Much of this site on a bacterial 4Fe-4S dicluster domain-containing protein is made of oily and aromatic side chains, with arginine, lysine and aspartate around them. A binder has to cover the nonpolar surface closely while finding partners for any charged groups it shuts away from water. All the structures and binding outcomes described here came from computation, and none was measured in an experiment.

Target sequence: MSEPTLRVTINGKSTDVPAGTTVLTAATALGTFIPTLCYHQRLAPYGACRICMVELTPAGKDRGMMVTACTHPLTDGDQVRTESDAITAARRLILQLLLARSPQAKAVKALADRYGVDINPDSPDPFQAYLGAKTKTRADAAGEEGLTRCMLCGLCTRVCREVVGREAISLVARGPRRRVRPPFNDISPSCIGCGACAYICPNDAIKIERSAG

Starting binder, a 75-residue minibinder: DIIYIIIIIFTYIIYKILKKIADIKEDKLDDLIIDIENGNDEGLNELLELKKIYKKTYKILKKYEKIYYKLIKKA

A model of the two together, with the target as the first chain:
């Protein structure tokens, strides 16, 4: 057992991993659950959703820090905690924000159900009501199919760039108008019509249509 | 009974001030939410804290709303 170069502890379980191993990879090897939305093992990690946040305490330190498990490489002696009251609060807040952004995103809804997360304009909880009102406003304003299904995970842009070798689509705009679009909202000349972006989307937010002329 | 009317007006003014404070906190919530949606997670702890403050502010707002309603109903 001299092949692994780093000794790390995840939820009290020690393991040896190669240098460069991320927190998520090590936790998966131990069978430890860390939720993800924007991660795919065949794509470079991105960290946009931040649902994979965990607490990492470096060797010799008393204070942990929050890191995204899918992007953070381990260092020898790292101690990781994947569940705490602070982590749960952060994940629940992130899910509330994602539901307010993307109320028809299947992947978000499934994870929100697991964490008991709800947004509702009629809630006696003022924050749930505040987010529920924003959800209703976005739904009324969206009008376009797919806008309420997209969770801004970037899987489609990454598969297009990294696997297909094109850059036909990208994340554009800021804030509530942030979305995935081709340049100038026209079909990009670099697009080959392969449909990989529609296939990888976990929320069916991308639709490939072929016009007859 | 002029004093009673003055109390009603004063309570309404306090309610309107609290409403404005809550609206300002909502604007800050909107700003932090936009930052987080754009990938800046430095504000996540600040948003968690502001969420707590917003809930407290709204609770006080609702207390004054109830007091105002009771005062005008008594007249």

The starting design used two helices. From the first, Glu26, Leu29 and Asp30 gathered around the target's Tyr130, while Ile33 and Ile36 met the target's Leu97. From the second, Leu44, Leu47 and Leu48 covered a nonpolar patch around the target's Leu93, and Tyr54 and Tyr58 rested on the target's Pro126. Each mutant was made from the running best and compared with it, beginning with this design.

The first mutant, Ile34→Tyr/Leu47→Phe, sent computed binding down. Ile34, in the first helix, had only grazed the target's Gly175 and Pro176, while Leu47 had lain against the target's Leu93. The mutant could not be placed reliably on the target, so its new contacts were unknown. Both edits added aromatic bulk, and either ring might have been hard to accommodate. The starting design remained the running best.

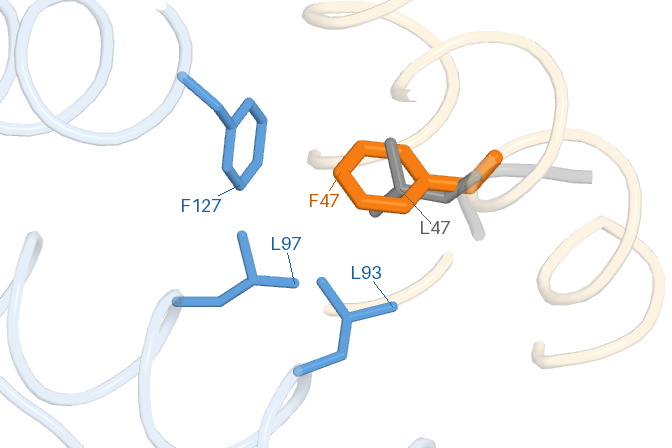
Leu47→Phe near the target's Leu93, Leu97 and Phe127, with the old side chain in gray, the new one in orange and target residues in blue. Each close-up shows one of several predicted models, with close polar atoms joined by dashes; some don't hold up in repeat predictions, and the text doesn't count them.

Leu29→Tyr was predicted to be damaging. The leucine had nestled against the target's Phe127 and Tyr130, and with tyrosine there no dependable binding arrangement emerged. Aromatic neighbors do not always welcome another ring: tyrosine is long and rigid, and its hydroxyl needs water or a hydrogen-bonding partner. Its shape or its polar tip may have been the difficulty, and the leucine stayed.

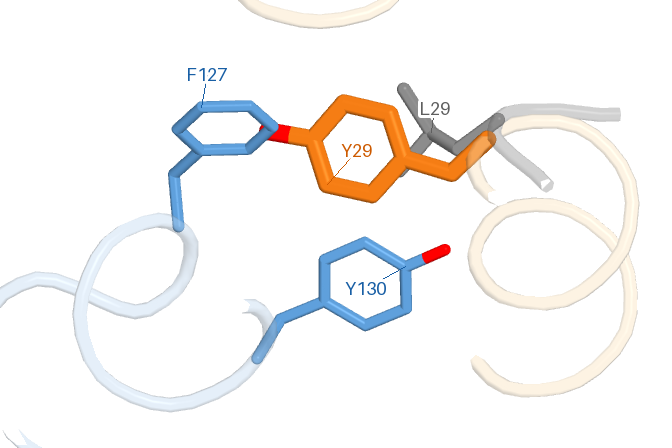
Leu29→Tyr laid onto the earlier design's pose, beside the target's Phe127 and Tyr130.

With Glu26→Trp/Gly39→Glu, computed binding fell. Glu26 had touched the target's Tyr130 and shared a hydrogen bond with it involving the backbone. Gly39, in the loop between the helices, had just brushed the target's Arg50. Although a glutamate near an arginine looks attractive, this mutant's position on the target was too uncertain to show any pairing. Glycine can take backbone angles that other residues resist, so a strained loop was one possible cause and the bulky tryptophan another. Neither edit was kept.

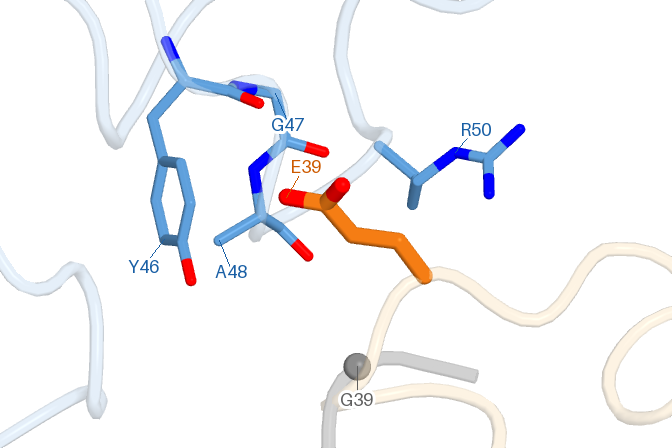
Gly39→Glu beside the target's Tyr46, Gly47, Ala48 and Arg50.

Leu29→Phe/Tyr68→Trp was predicted to be tolerated, with binding about unchanged. Phe29 met the target's Phe127 and Tyr130 as leucine had, and position 68, in the second helix, had no lasting contact with the target in either form. Elsewhere, the binder's Glu37 switched its salt bridge from the target's Arg138 to Arg101, and Leu47 reached the target's Leu97. Against that, the binder's Asp30 lost its backbone hydrogen bond with Tyr130, and Lys55 its salt bridge with the target's Asp125. The contrast with Tyr29 hinted that the hydroxyl had been a problem, though the second edit clouded the comparison. The running best did not change.

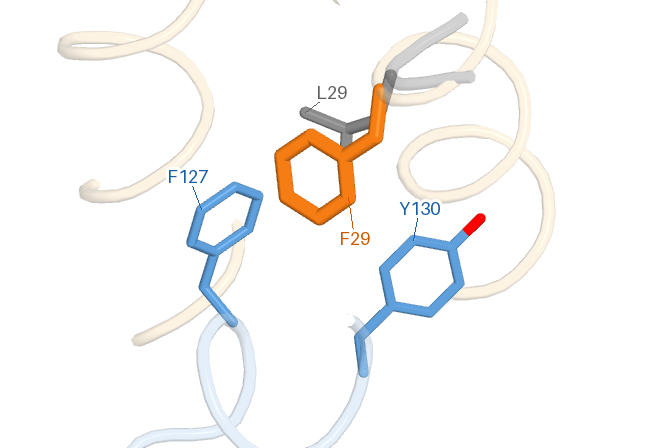
Leu29→Phe next to the target's Phe127 and Tyr130.

Leu29→Met raised computed binding. Methionine kept the same target partners, Phe127 and Tyr130. Around it, the binder's Ile33 gained contact with Tyr130, Leu47 reached the target's Leu97, and Glu37 formed a salt bridge with the target's Arg101. The last two had also appeared in the previous mutant, but this time they came without its losses. A pliable nonpolar side chain may have fitted the two rings in a way that let its neighbors settle closer. This mutant became the running best.

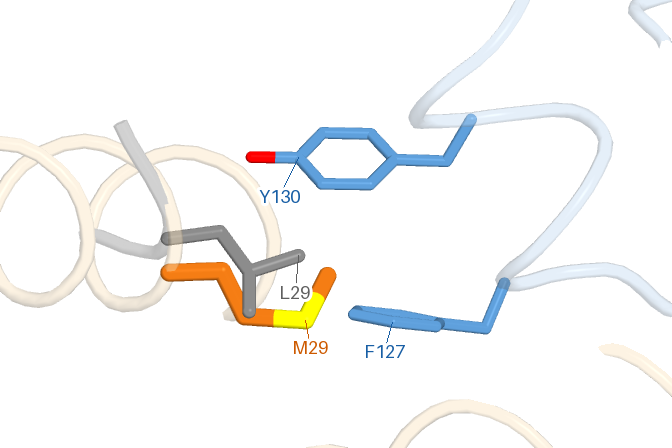
Leu29→Met next to the target's Phe127 and Tyr130.

For Asp30→Ala, computed binding went down. The aspartate, in the first helix, had hydrogen-bonded to the target's Tyr130 and formed a salt bridge with the target's Lys134. Alanine made only glancing contact with Tyr130, and the binder's Ile33 lost touch with that ring too. Because this was a single edit, it was good evidence for the value of Asp30, whose carboxylate probably secured this edge of the nonpolar patch. The aspartate was retained.

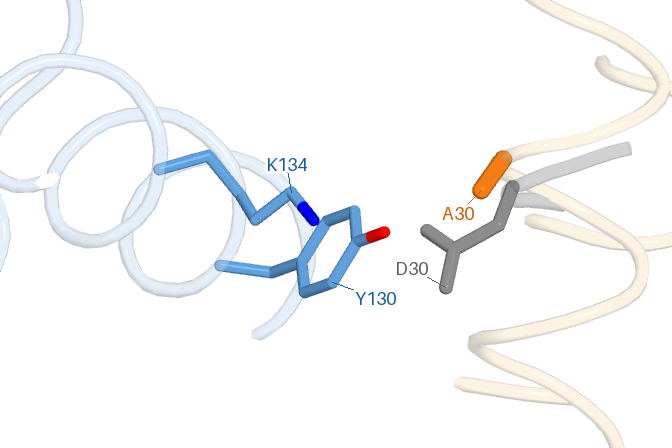
Asp30→Ala with the target's Tyr130 and Lys134.

Asp41→Asn/Leu47→Glu was predicted to be severely damaging. In the running best, Asp41, early in the second helix, had formed a salt bridge with the target's Arg50, and Leu47 had rested against the target's Leu93 and Leu97. The mutant yielded no trustworthy model of the complex. One edit removed the charge facing an arginine, while the other put a charge against leucines, which cannot compensate a carboxylate for lost water. Both were plausible causes, their shares could not be separated, and both were discarded.

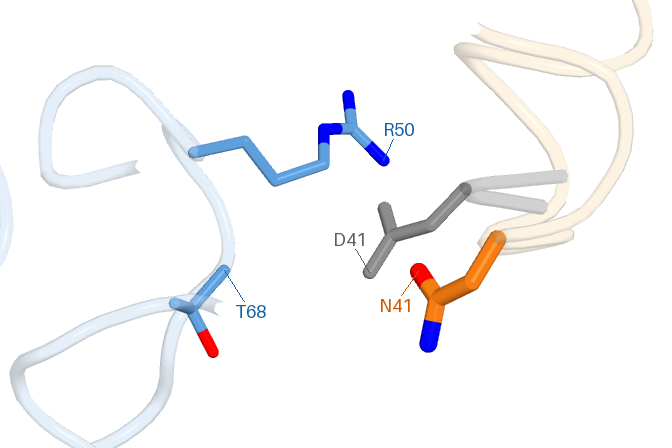
Asp41→Asn laid onto the earlier design's pose, near the target's Arg50 and Thr68.

Computed binding dropped with Tyr54→His. Both side chains lay against the target's Pro126 from the second helix. The binder's Glu26 gained a backbone hydrogen bond with the target's Tyr130, but Lys55 lost its salt bridge with the target's Asp125. Proline stacks well against aromatic faces, and the smaller, more polar histidine ring probably offered it a poorer surface. Tyr54 stayed.

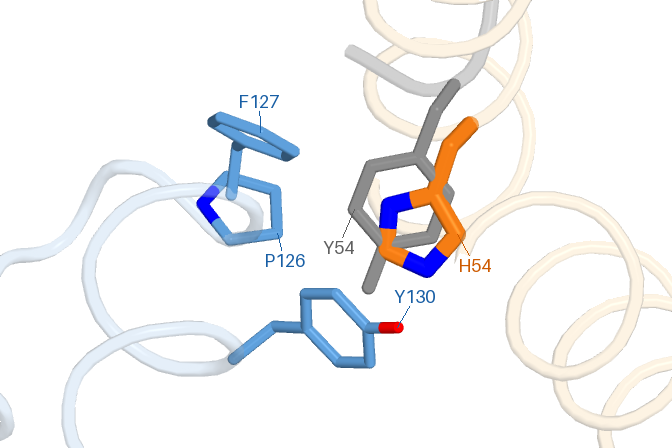
Tyr54→His among the target's Pro126, Phe127 and Tyr130.

Lys52→Glu was predicted to be advantageous. Neither side chain at this position in the second helix made persistent contact with the target, so the contacts did not explain the gain. The binder was rich in lysine here, and reversing a charge might have eased repulsion along the helix or suited the arginines around the site. The edit joined Met29 in the running best.

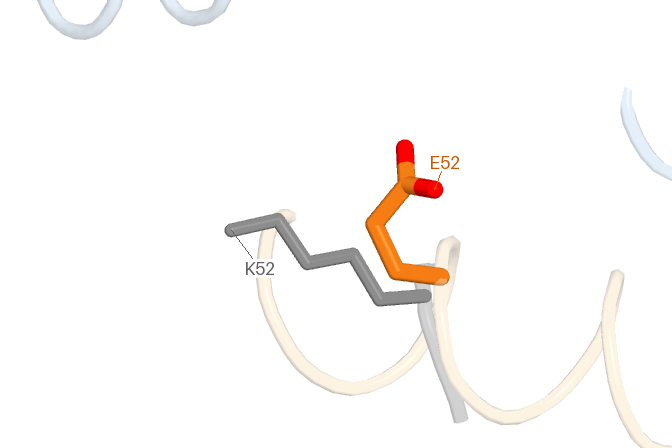
Lys52→Glu, with no target residue close enough to be drawn.

Met29→Phe lowered computed binding. The ring again touched the target's Phe127 and Tyr130. The binder's Leu47 gained contact with Phe127 and Glu26 a backbone hydrogen bond with Tyr130, but Asp30 lost its backbone hydrogen bond and Lys55 its bridge to the target's Asp125. The same losses had accompanied the earlier Phe29, suggesting that the rigid ring shifted how the binder sat. The outcomes were also consistent, since a mutant carrying phenylalanine had only matched leucine, and methionine had surpassed leucine. Met29 was kept.

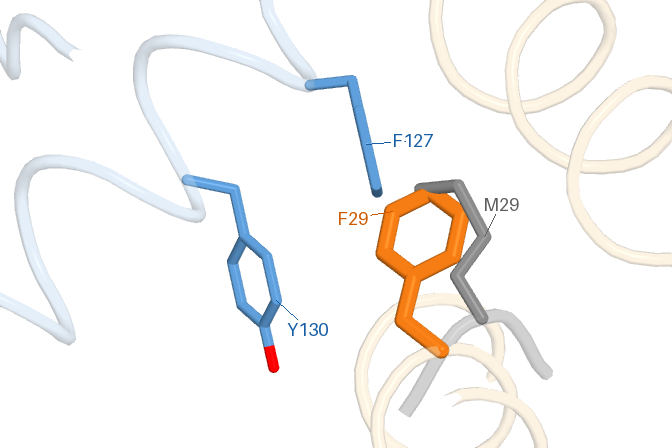
Met29→Phe against the target's Phe127 and Tyr130.

Tyr58→Trp left computed binding essentially level. Farther along the second helix, tryptophan leaned on the target's Pro126 just as tyrosine had. The larger ring found no new partner, so either aromatic face seemed sufficient to cover the proline. The running best retained tyrosine.

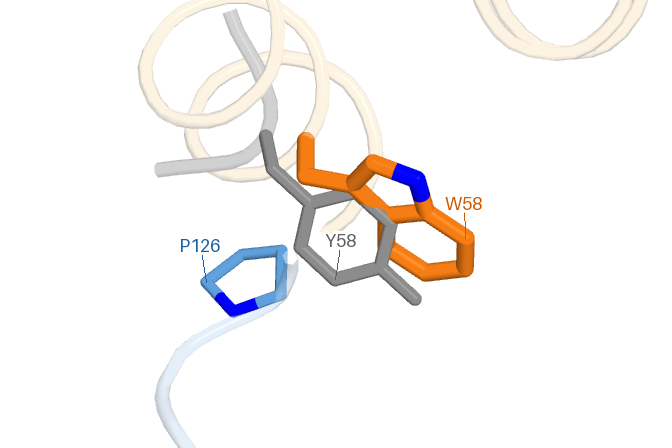
Tyr58→Trp beside the target's Pro126.

With Ile36→Val/Leu44→Phe, computed binding went up. Val36, although shorter than isoleucine, still reached the target's Leu97. Leu44 had touched the target's Met53, Leu93 and Ile94, whereas Phe44 kept the latter two and exchanged Met53 for Ala90. The binder's Lys55 drew against the target's Asp125, and Asp30 gave up its backbone hydrogen bond with Tyr130, showing that this bond could be lost in an improved design. The broad ring may have covered the target's helix better, perhaps helped by the trimming at position 36, but neither edit was tested alone. Both were carried forward.

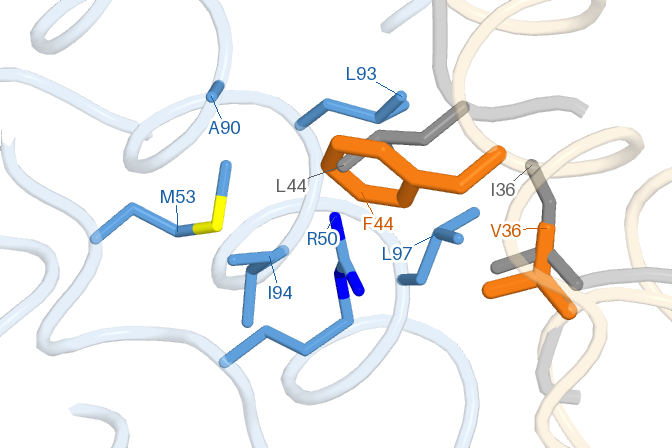
Ile36→Val/Leu44→Phe with the target's Arg50, Met53, Ala90, Leu93, Ile94 and Leu97.

Phe44→His/Leu48→Phe drove computed binding sharply down. His44 left the target's Ala90, Leu93 and Ile94 and lay against Arg50 instead. Phe48 kept leucine's contacts with the target's Ala89 and Leu93 but lost Ala90. The disturbance spread: the binder's Lys51 lost its hydrogen bond with the target's Gln96, Tyr54 parted from the target's Phe127, and Asp30 no longer pressed against Tyr130. A polar ring probably suited this oily patch poorly, and extra bulk one turn away may have propped the helix out of place. The pair was dropped, with the blame unassigned.

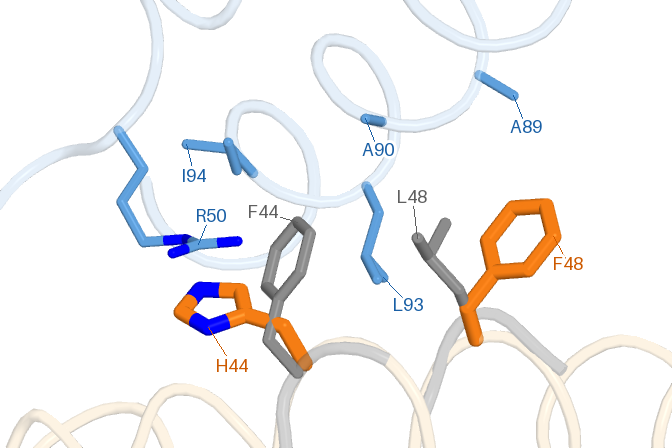
Phe44→His/Leu48→Phe with the target's Arg50, Ala89, Ala90, Leu93 and Ile94.

Met29→Ile/Gly43→Ala was predicted to be advantageous. Isoleucine preserved the contacts with the target's Phe127 and Tyr130, and position 43 stayed clear of the target before and after, so the contacts offered no explanation. Alanine favors a helix much more than glycine does and may have steadied the second helix just before Phe44. Isoleucine might also have fitted the rings well, though its contribution was not isolated. This mutant became the running best.

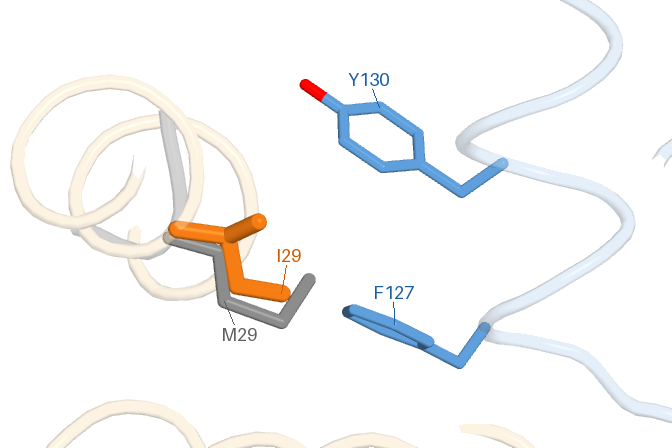
Met29→Ile beside the target's Phe127 and Tyr130.

Asp31→Glu made no appreciable difference to computed binding. Unlike its neighbor Asp30, this residue in the first helix did not engage the target, and the longer glutamate carried the same charge without finding a partner. The edit was not adopted.

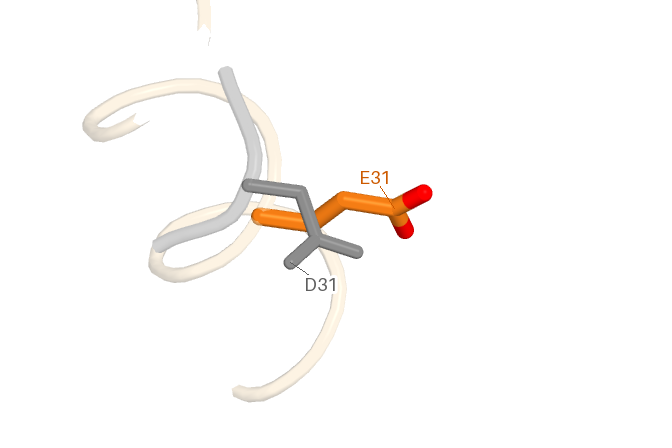
Asp31→Glu, with no target residue near enough to be shown.

The best design overall therefore carried Leu29→Ile/Ile36→Val/Gly43→Ala/Leu44→Phe/Lys52→Glu. Its computed binding was far better than that of the starting design, and its interface was predicted with confidence.

Final binder sequence: DIIYIIIIIFTYIIYKILKKIADIKEDKIDDLIIDVENGNDEAFNELLELKEIYKKTYKILKKYEKIYYKLIKKA

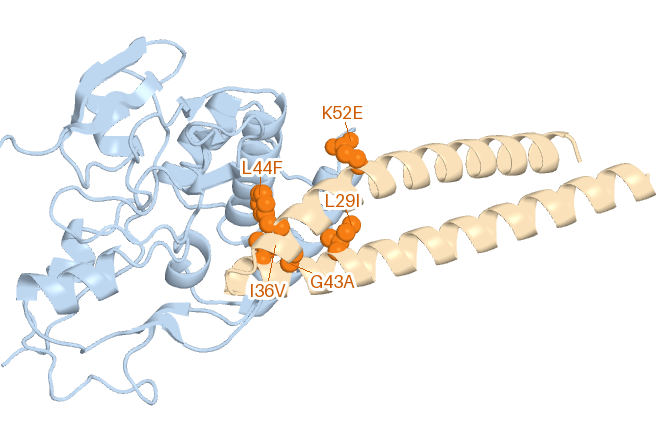
The whole final complex, with the target in pale blue, the binder in pale orange and the side chains that differ from the start as orange spheres.

Taken together, the predictions favored a continuous nonpolar face on the binder. Phe44, Leu47 and Leu48 covered the target's helix around Ala90 and Leu93, with Ile33 and Val36 against the target's Leu97. Binder position 29, facing the target's Phe127 and Tyr130, did best with a nonaromatic, hydrophobic side chain: methionine, or isoleucine in the company of Ala43. The target's Pro126 was well served by tyrosine at binder position 54 and either tyrosine or tryptophan at 58.

Around that face, the predictions favored matched polar groups. The best supported was the binder's Asp30, with the target's Tyr130 and Lys134. The binder's Asp41, Lys51 and Lys55 also paired with the target's Arg50, Gln96 and Asp125, respectively, though none was tested alone. Away from the interface, Glu52 was favored, and Ala43 may have helped. The single edits to avoid were tyrosine at 29, phenylalanine in place of Met29, alanine at 30 and histidine at 54. Paired edits also argued for caution with new rings at 26, 34, 47 and 48 and with replacing Gly39. The steepest predicted losses came in mutants that, alongside another edit, put a polar or charged side chain at 44 or 47, against the oily center of the site.